# Shaping a minibinder for 8-oxo-dGTP diphosphatase

A leucine on a loop of bacterial 8-oxo-dGTP diphosphatase sits at the centre of this binding site, beside a glutamate-rich helix. This enzyme is the target of a 75-residue minibinder. All structures and binding effects here come from computation, not experiment.

Target sequence: MITVTAAIVFDAAGRILVGLRPVGKRLGGLWEFPGGKLEAGETPEACLARELHEELGVDARVGAFIGESVHTYEFGTIRLVAYEAIVETGEPVPLDHERLDWVLPATLDAVNLTPADRPLLPAILAFAGART

Starting binder: GLSPEEQERLRDRLAERFIAAAKEFFAQNPNPTRREAMRFFWAALKRLGVPPQFATHMVRIFRAEEAKHKRKQQQ

Computed backbone of the complex, before any changes:
């Protein structure tokens, strides 16, 4: 089982960042919350900040833990841990995604999310609601 | 600020320099990990002083150079 981080990034309008996984990659054509796999000795928070810089070109502060999902694929079991991330500098660039999009929390259920990301929606919606 | 024509000219000059840097990167790193490729990308944009508004243009260029490199490896 591997631990993977996920970032929940809000814009000023309260929309959440999602990324389209590249065609030809594992789970290509599905949407995800940006993030990545922990390296040895990394905390989830350090991993997430590093991954956001690498994938999107942003410097982000990692905030509250939002939730987790455990999902078993044919290639292995993923523990996905989600945190709020606050972009301090930069604008997200889709270096490692086919496309990026900003979606309202209420519309996330219509987004074709990966199986590991989708179970996070109740926690994400609760977190988004508490922000208002 | 720069006129649209001046911005386009600057973008094209930076693109030429970025292409040269990308070709050198793949020559020195024939099978880079995704992380190595992403780190190269950001370091190159910083080194070349690429303004943020051109970053997405450079992503398209980088993807094209990756594809060319992969095709050469198949020959």
């Amino acid at each position: 089982m591997i631990t993977v981080t996920a970032a929940i990034v809000f814009d000023a309008a309260g929309r959440i960042l999602v990324g389209l996984r590249p065609v030809g990659k594992r789970l290509g054509g599905l949407w995800e919350f940006p993030g990545g796999k922990l390296e040895a000795g990394e905390t989830p928070e350090a991993c997430l900040a590093r991954e956001l810089h690498e994938e999107l070109g942003v410097d982000a502060r990692v905030g509250a833990f939002i939730g987790e999902s455990v999902h078993t694929y044919e290639f292995g079991t993923i523990r996905l841990v989600a945190y709020e991330a606050i972009v301090e500098t930069g604008e997200p660039v889709p270096l490692d995604h086919e496309r990026l999009d900003w979606v309202l929390p209420a519309t996330l259920d219509a987004v074709n999310l990966t199986p590991a990301d989708r179970p996070l929606l109740p926690a994400i919606l609760a977190f988004a609601g508490a922000r208002t | 600020g720069l006129s649209p024509e001046e911005q386009e000219r600057l973008r094209d000059r930076l693109a030429e320099r970025f292409i040269a840097a990308a070709k050198e990167f793949f020559a020195q790193n024939p099978n880079p990990t995704r992380r190595e490729a992403m780190r190269f990308f950001w370091a190159a944009l910083k080194r070349l002083g690429v303004p943020p508004q051109f970053a997405t243009h450079m992503v398209r260029i980088f993807r094209a150079e990756e594809a060319k490199h992969k095709r050469k490896q198949q020959q």

Initially, binder Met38, Phe41 and Trp42 in helix 2 and Val59 in helix 3 surround target Leu95. Binder Arg34, Arg35 and Arg39, also in helix 2, pair with acidic target side chains.

## 1. What does R63K do?

R63K brings a predicted gain and is kept. In helix 3, lysine hydrogen-bonds to the backbone of target Pro94 and His97, just as arginine does. Small packing shifts elsewhere go both ways, leaving the gain unexplained.

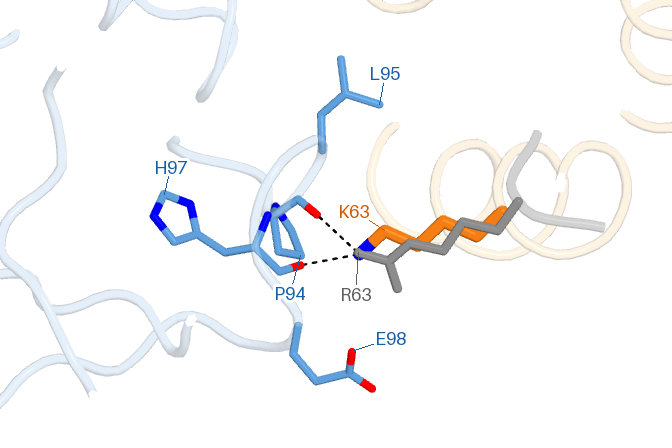
R63K is shown with the old side chain gray, the new one orange, and target Pro94, Leu95, His97 and Glu98 blue. Dashes in these pictures mark polar contacts in a single prediction; the text counts only contacts that most of the models share.

## 2. How does T56R+Q74A fare?

T56R+Q74A is predicted to be helpful, and both substitutions carry forward. Binder Thr56 in helix 3 only grazes target Val93, whereas arginine rests against it and hydrogen-bonds to the target's Pro92 backbone. Binder position 74 makes no lasting contact, so arginine's reach is the likelier cause, though it is not tested alone.

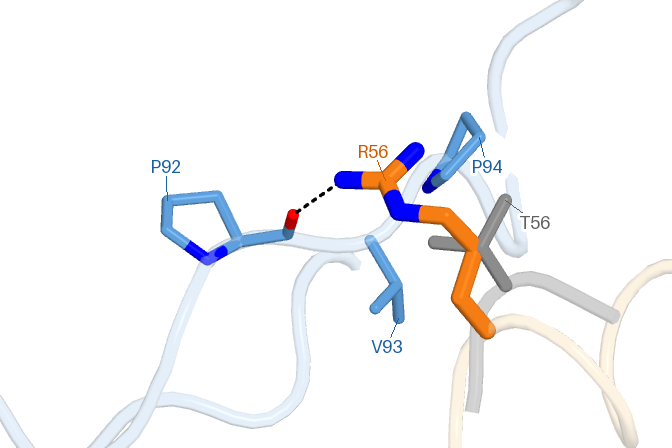
T56R appears beside target Pro92, Val93 and Pro94.

## 3. What follows from F62W?

F62W is predicted to be harmless but no real advance, so it is not kept. The larger ring in helix 3 turns a glancing contact with target Leu95 into packing, and binder Arg34 gains salt bridges to target Glu51 and Glu55. Extra contacts need not improve a design.

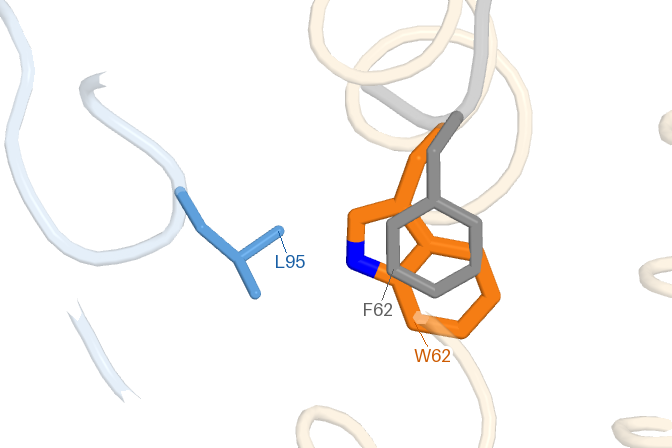
F62W is drawn with target Leu95.

## 4. What happens with R35V+M38I+V59T?

R35V+M38I+V59T gives a large predicted loss, and the mutant cannot be placed reliably. In the best design so far, binder Arg35 pairs with target Glu39 and Glu54, Met38 lies between the target's helix and loop, and Val59 covers target Val93 and Leu95. Lost charge, altered shape and added polarity could each contribute.

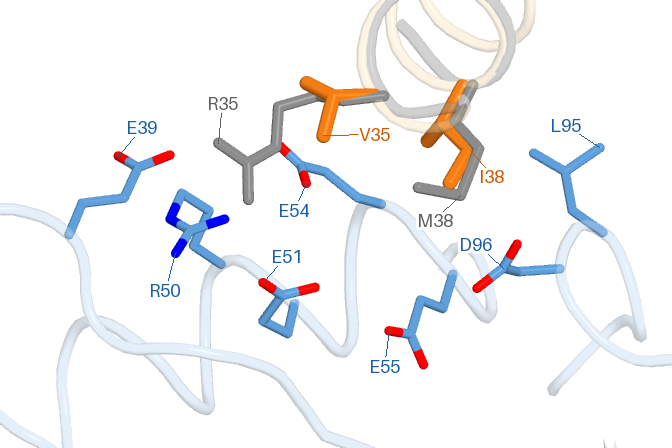
M38I+R35V is overlaid on the earlier pose, near target Glu39, Glu54 and Leu95.

## 5. What is the effect of E16P+K63R+A74Q?

E16P+K63R+A74Q is predicted to be harmful. Binder Arg63 keeps the backbone hydrogen bonds but lacks the contact lysine now makes with target Leu95, and binder Val59 loses its packing against target Val93. Binder positions 16 and 74 make no stable target contact, although proline may disturb helix 1.

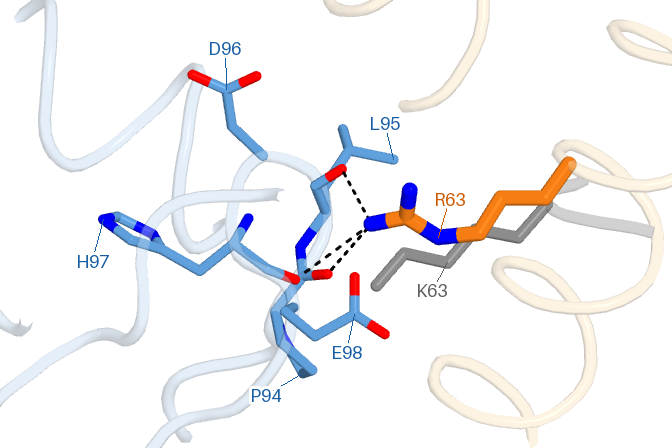
K63R is seen with target Pro94, Leu95 and His97.

## 6. How does R34S+V59S compare?

A large predicted loss follows R34S+V59S, with no dependable binding arrangement. Serine can form neither binder Arg34's salt bridge to target Asp96 nor, probably, binder Val59's hydrophobic contacts with the loop. Either substitution could be responsible.

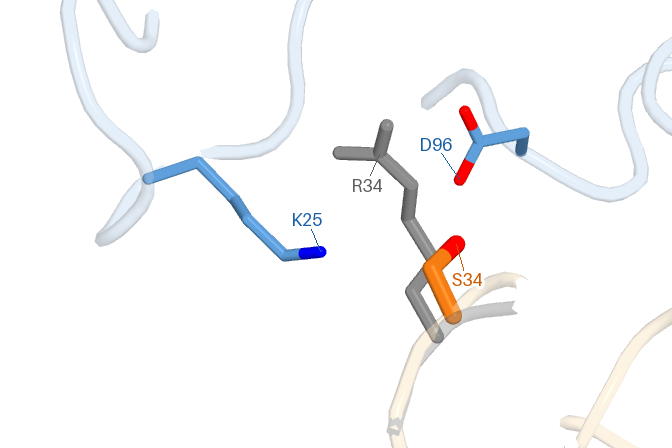
R34S is laid onto the earlier pose beside target Lys25 and Asp96.

## 7. What does R56F+K63R change?

R56F+K63R is predicted to be very harmful. Binder Phe56 leans on target Pro94 but cannot hydrogen-bond to the Pro92 backbone, while binder Arg63 again lacks lysine's contact with target Leu95. The loss exceeds that of mutant 5, which also carries K63R, suggesting that position 56 matters.

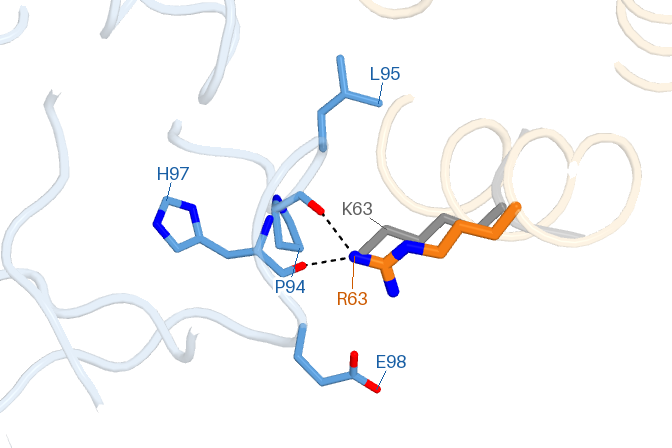
K63R appears with target Pro94, Leu95, His97 and Glu98.

## 8. Where does R56M+V59I lead?

R56M+V59I leads to a large predicted loss. Both binder side chains retain the earlier packing and add target Pro94, but the hydrogen bond to target Pro92 disappears. Hydrophobic contact may be a poor replacement for that bond, or isoleucine may crowd the loop.

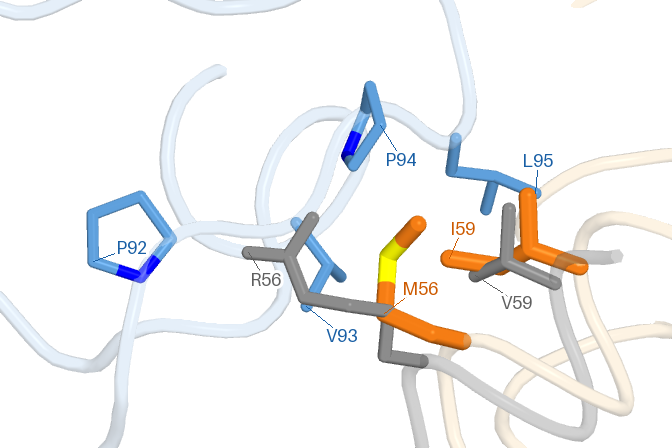
V59I+R56M is shown against target Pro92, Val93, Pro94 and Leu95.

## 9. What does R35N do?

R35N alone causes a large predicted loss. Asparagine offers a hydrogen bond to target Glu39 in place of salt bridges to Glu39 and Glu54. New salt bridges from binder Arg34 do not compensate, suggesting that position 35 needs charge, reach or both.

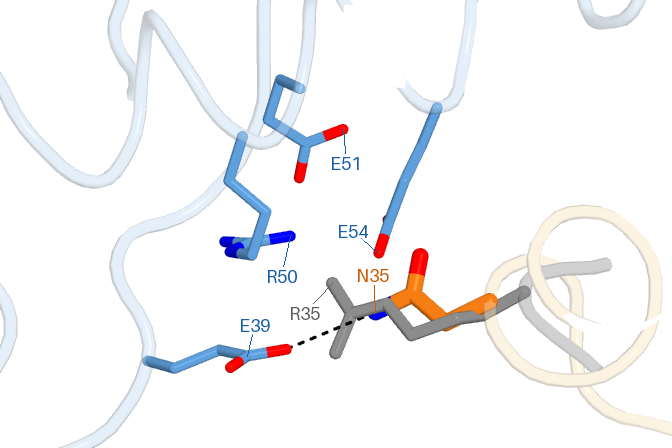
R35N is drawn near target Glu39, Arg50 and Glu54.

## 10. How does R35W fare?

R35W is predicted to be very harmful, leaving the binder's placement uncertain. Tryptophan is large but neutral, so size apparently cannot replace arginine's pairing with the target glutamates.

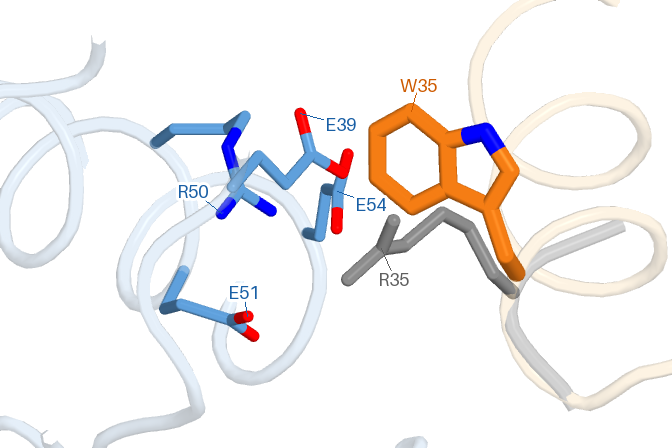
R35W is overlaid on the earlier pose beside target Glu39, Arg50 and Glu54.

## 11. What comes of R34W+R35I+R39V?

R34W+R35I+R39V produces a large predicted loss, and no reliable complex emerges. Hydrophobic residues replace the binder arginines that pair with target Asp96, Glu39 and Glu54, probably leaving this acidic surface without partners.

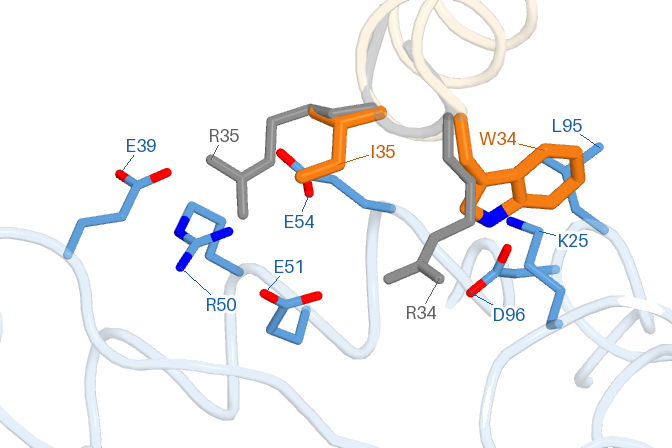
R35I+R34W is set on the earlier pose with target Glu39, Glu54 and Asp96.

## 12. What happens with R34Y+R39N?

For R34Y+R39N the predicted loss is large, with no trustworthy placement. Both replacements can hydrogen-bond, but neither can keep the salt bridges to target Asp96 and Glu54. Their separate costs are unknown.

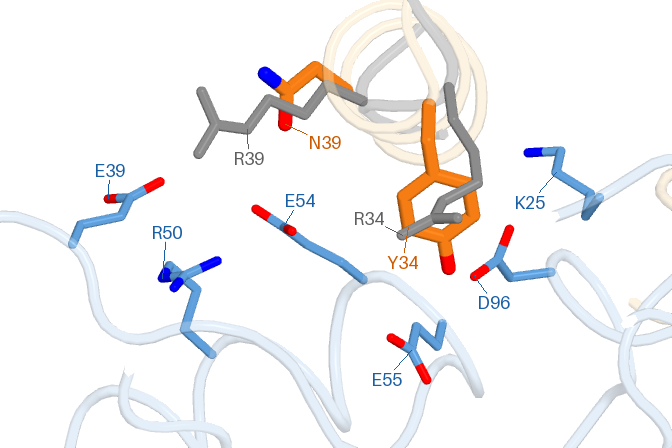
R34Y+R39N is laid onto the earlier pose near target Glu54 and Asp96.

## 13. What is the effect of R35Y?

R35Y is predicted to be very harmful, and its binding geometry is unresolved. Like asparagine and tryptophan, tyrosine lacks the positive charge that seems to suit target Glu39 and Glu54.

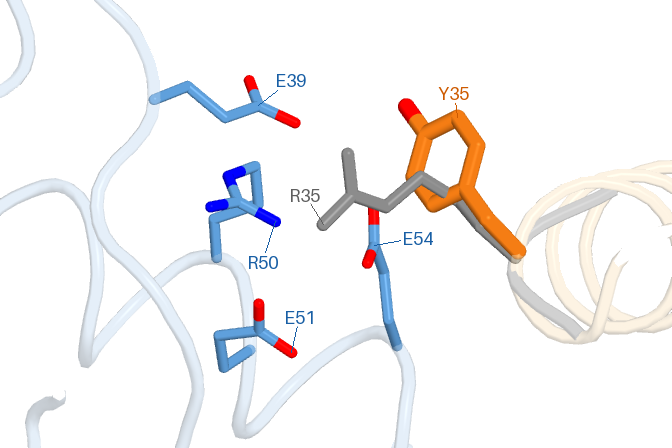
R35Y is superimposed on the earlier pose with target Glu39, Arg50 and Glu54.

## 14. How does A37R+R39G+F54S compare?

A37R+R39G+F54S yields a predicted gain and becomes the best design so far. Unlike alanine, binder Arg37 in helix 2 reaches the backbone of target Leu95 and hydrogen-bonds to it. Binder Gly39 gives up the salt bridge to target Glu54, while binder position 54 stays out of regular contact.

Elsewhere, binder Arg34 adds salt bridges to target Glu51 and Glu55, and binder Phe62 takes over from Lys63 against target Leu95. The new hydrogen bond plausibly helps, but no substitution can be credited alone.

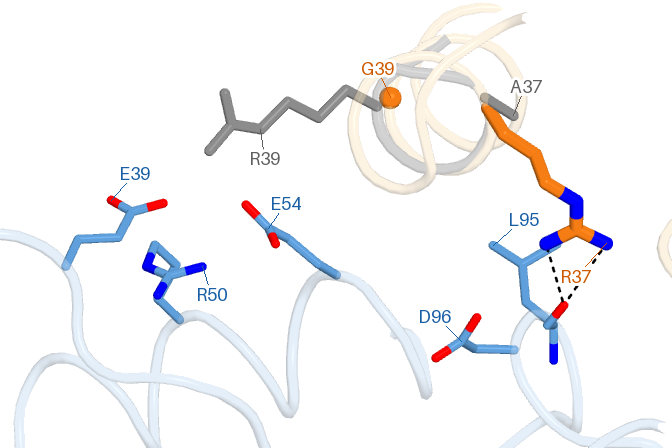
A37R+R39G is shown with target Glu54, Leu95 and Asp96.

## 15. What does R34K+R56Y+K63Y do?

R34K+R56Y+K63Y brings a large predicted loss and cannot be positioned with confidence. Lysine preserves the charge at binder position 34, but the tyrosines replace flexible donors to the backbone of target Pro92, Pro94 and His97. Their rigid rings may fit that loop poorly.

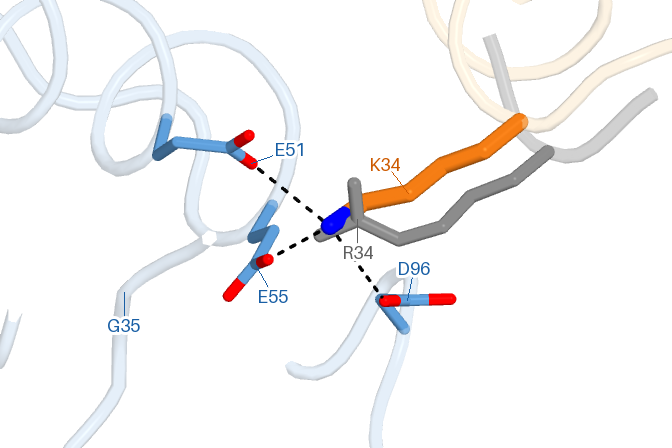
R34K appears among target Glu51, Glu55 and Asp96.

## 16. What follows from F41W+K63H?

F41W+K63H is predicted to be very harmful, with no convincing complex. Tryptophan may be too bulky where binder Phe41 meets target Leu95, and histidine may be too short to keep lysine's backbone hydrogen bonds.

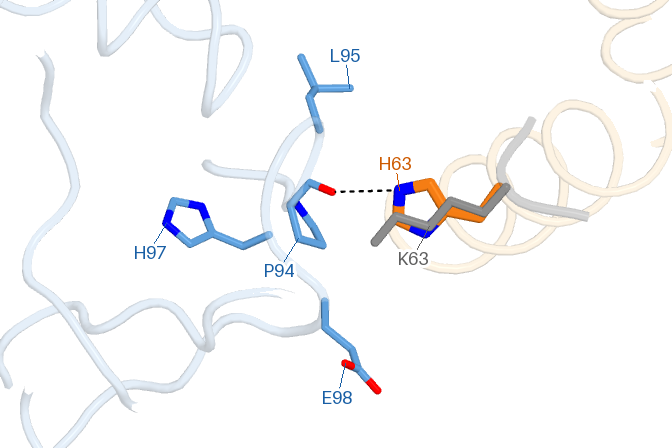
K63H is drawn beside target Pro94, Leu95 and His97.

## 17. How does R34K+R35Q fare?

The result of R34K+R35Q is a large predicted loss. Binder Lys34 keeps the salt bridges to target Glu51, Glu55 and Asp96, and binder Arg37 gains one to Asp96. Binder Gln35, however, only brushes target Glu39 and Glu54, making its missing charge the likelier cause.

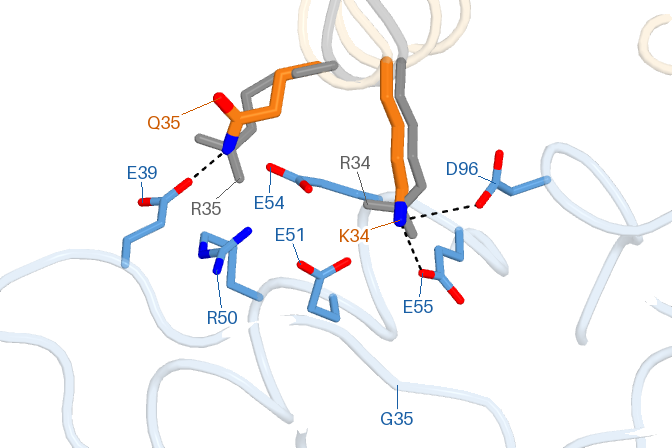
R34K+R35Q is seen with target Glu39, Glu51, Glu54, Glu55 and Asp96.

## 18. What does F62D change?

F62D is predicted to be very harmful, and the mutant has no reliable orientation on the target. Aspartate removes the ring lying against target Leu95 and brings negative charge toward an acidic site, both probably unfavorable.

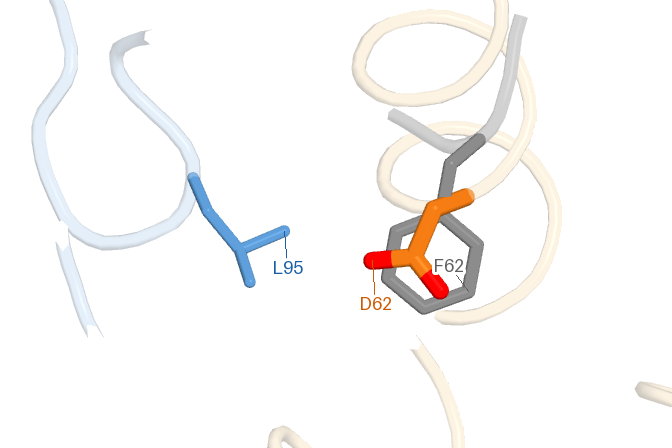
F62D is shown next to target Leu95.

## What does this target want from a binder?

The overall best design is mutant 14, which carries A37R+R39G+F54S+T56R+R63K+Q74A. It shows a large predicted gain over the start and has a confidently modelled interface.

Final binder: GLSPEEQERLRDRLAERFIAAAKEFFAQNPNPTRRERMGFFWAALKRLGVPPQSARHMVRIFKAEEAKHKRKQAQ

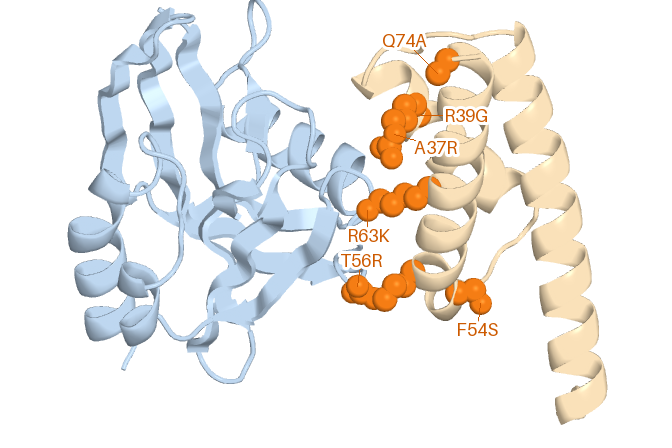
The final complex shows the target in pale blue, the binder in pale orange, and side chains that differ from the start as orange spheres.

The predictions favor a hydrophobic cradle around target Leu95, built from binder Met38, Phe41, Trp42, Val59 and Phe62. Position 62 accepts phenylalanine or tryptophan. Trp42 is never varied, and positions 38, 41 and 59 change only in combinations, so their exact preferences remain uncertain.

They also favor positive charge at binder positions 34 and 35, facing the target's acidic residues. The evidence is clearest for Arg35, where every replacement tried is neutral and comes with a large predicted loss. Binder Arg39 is dispensable, at least alongside A37R+F54S.

Along the target loop, the models favor long, flexible hydrogen-bond donors that reach its backbone: binder Arg37, Arg56 and Lys63. They argue against neutral residues at binder position 35, aspartate at 62 and, less certainly, trading the hydrogen bond at 56 for hydrophobic contact.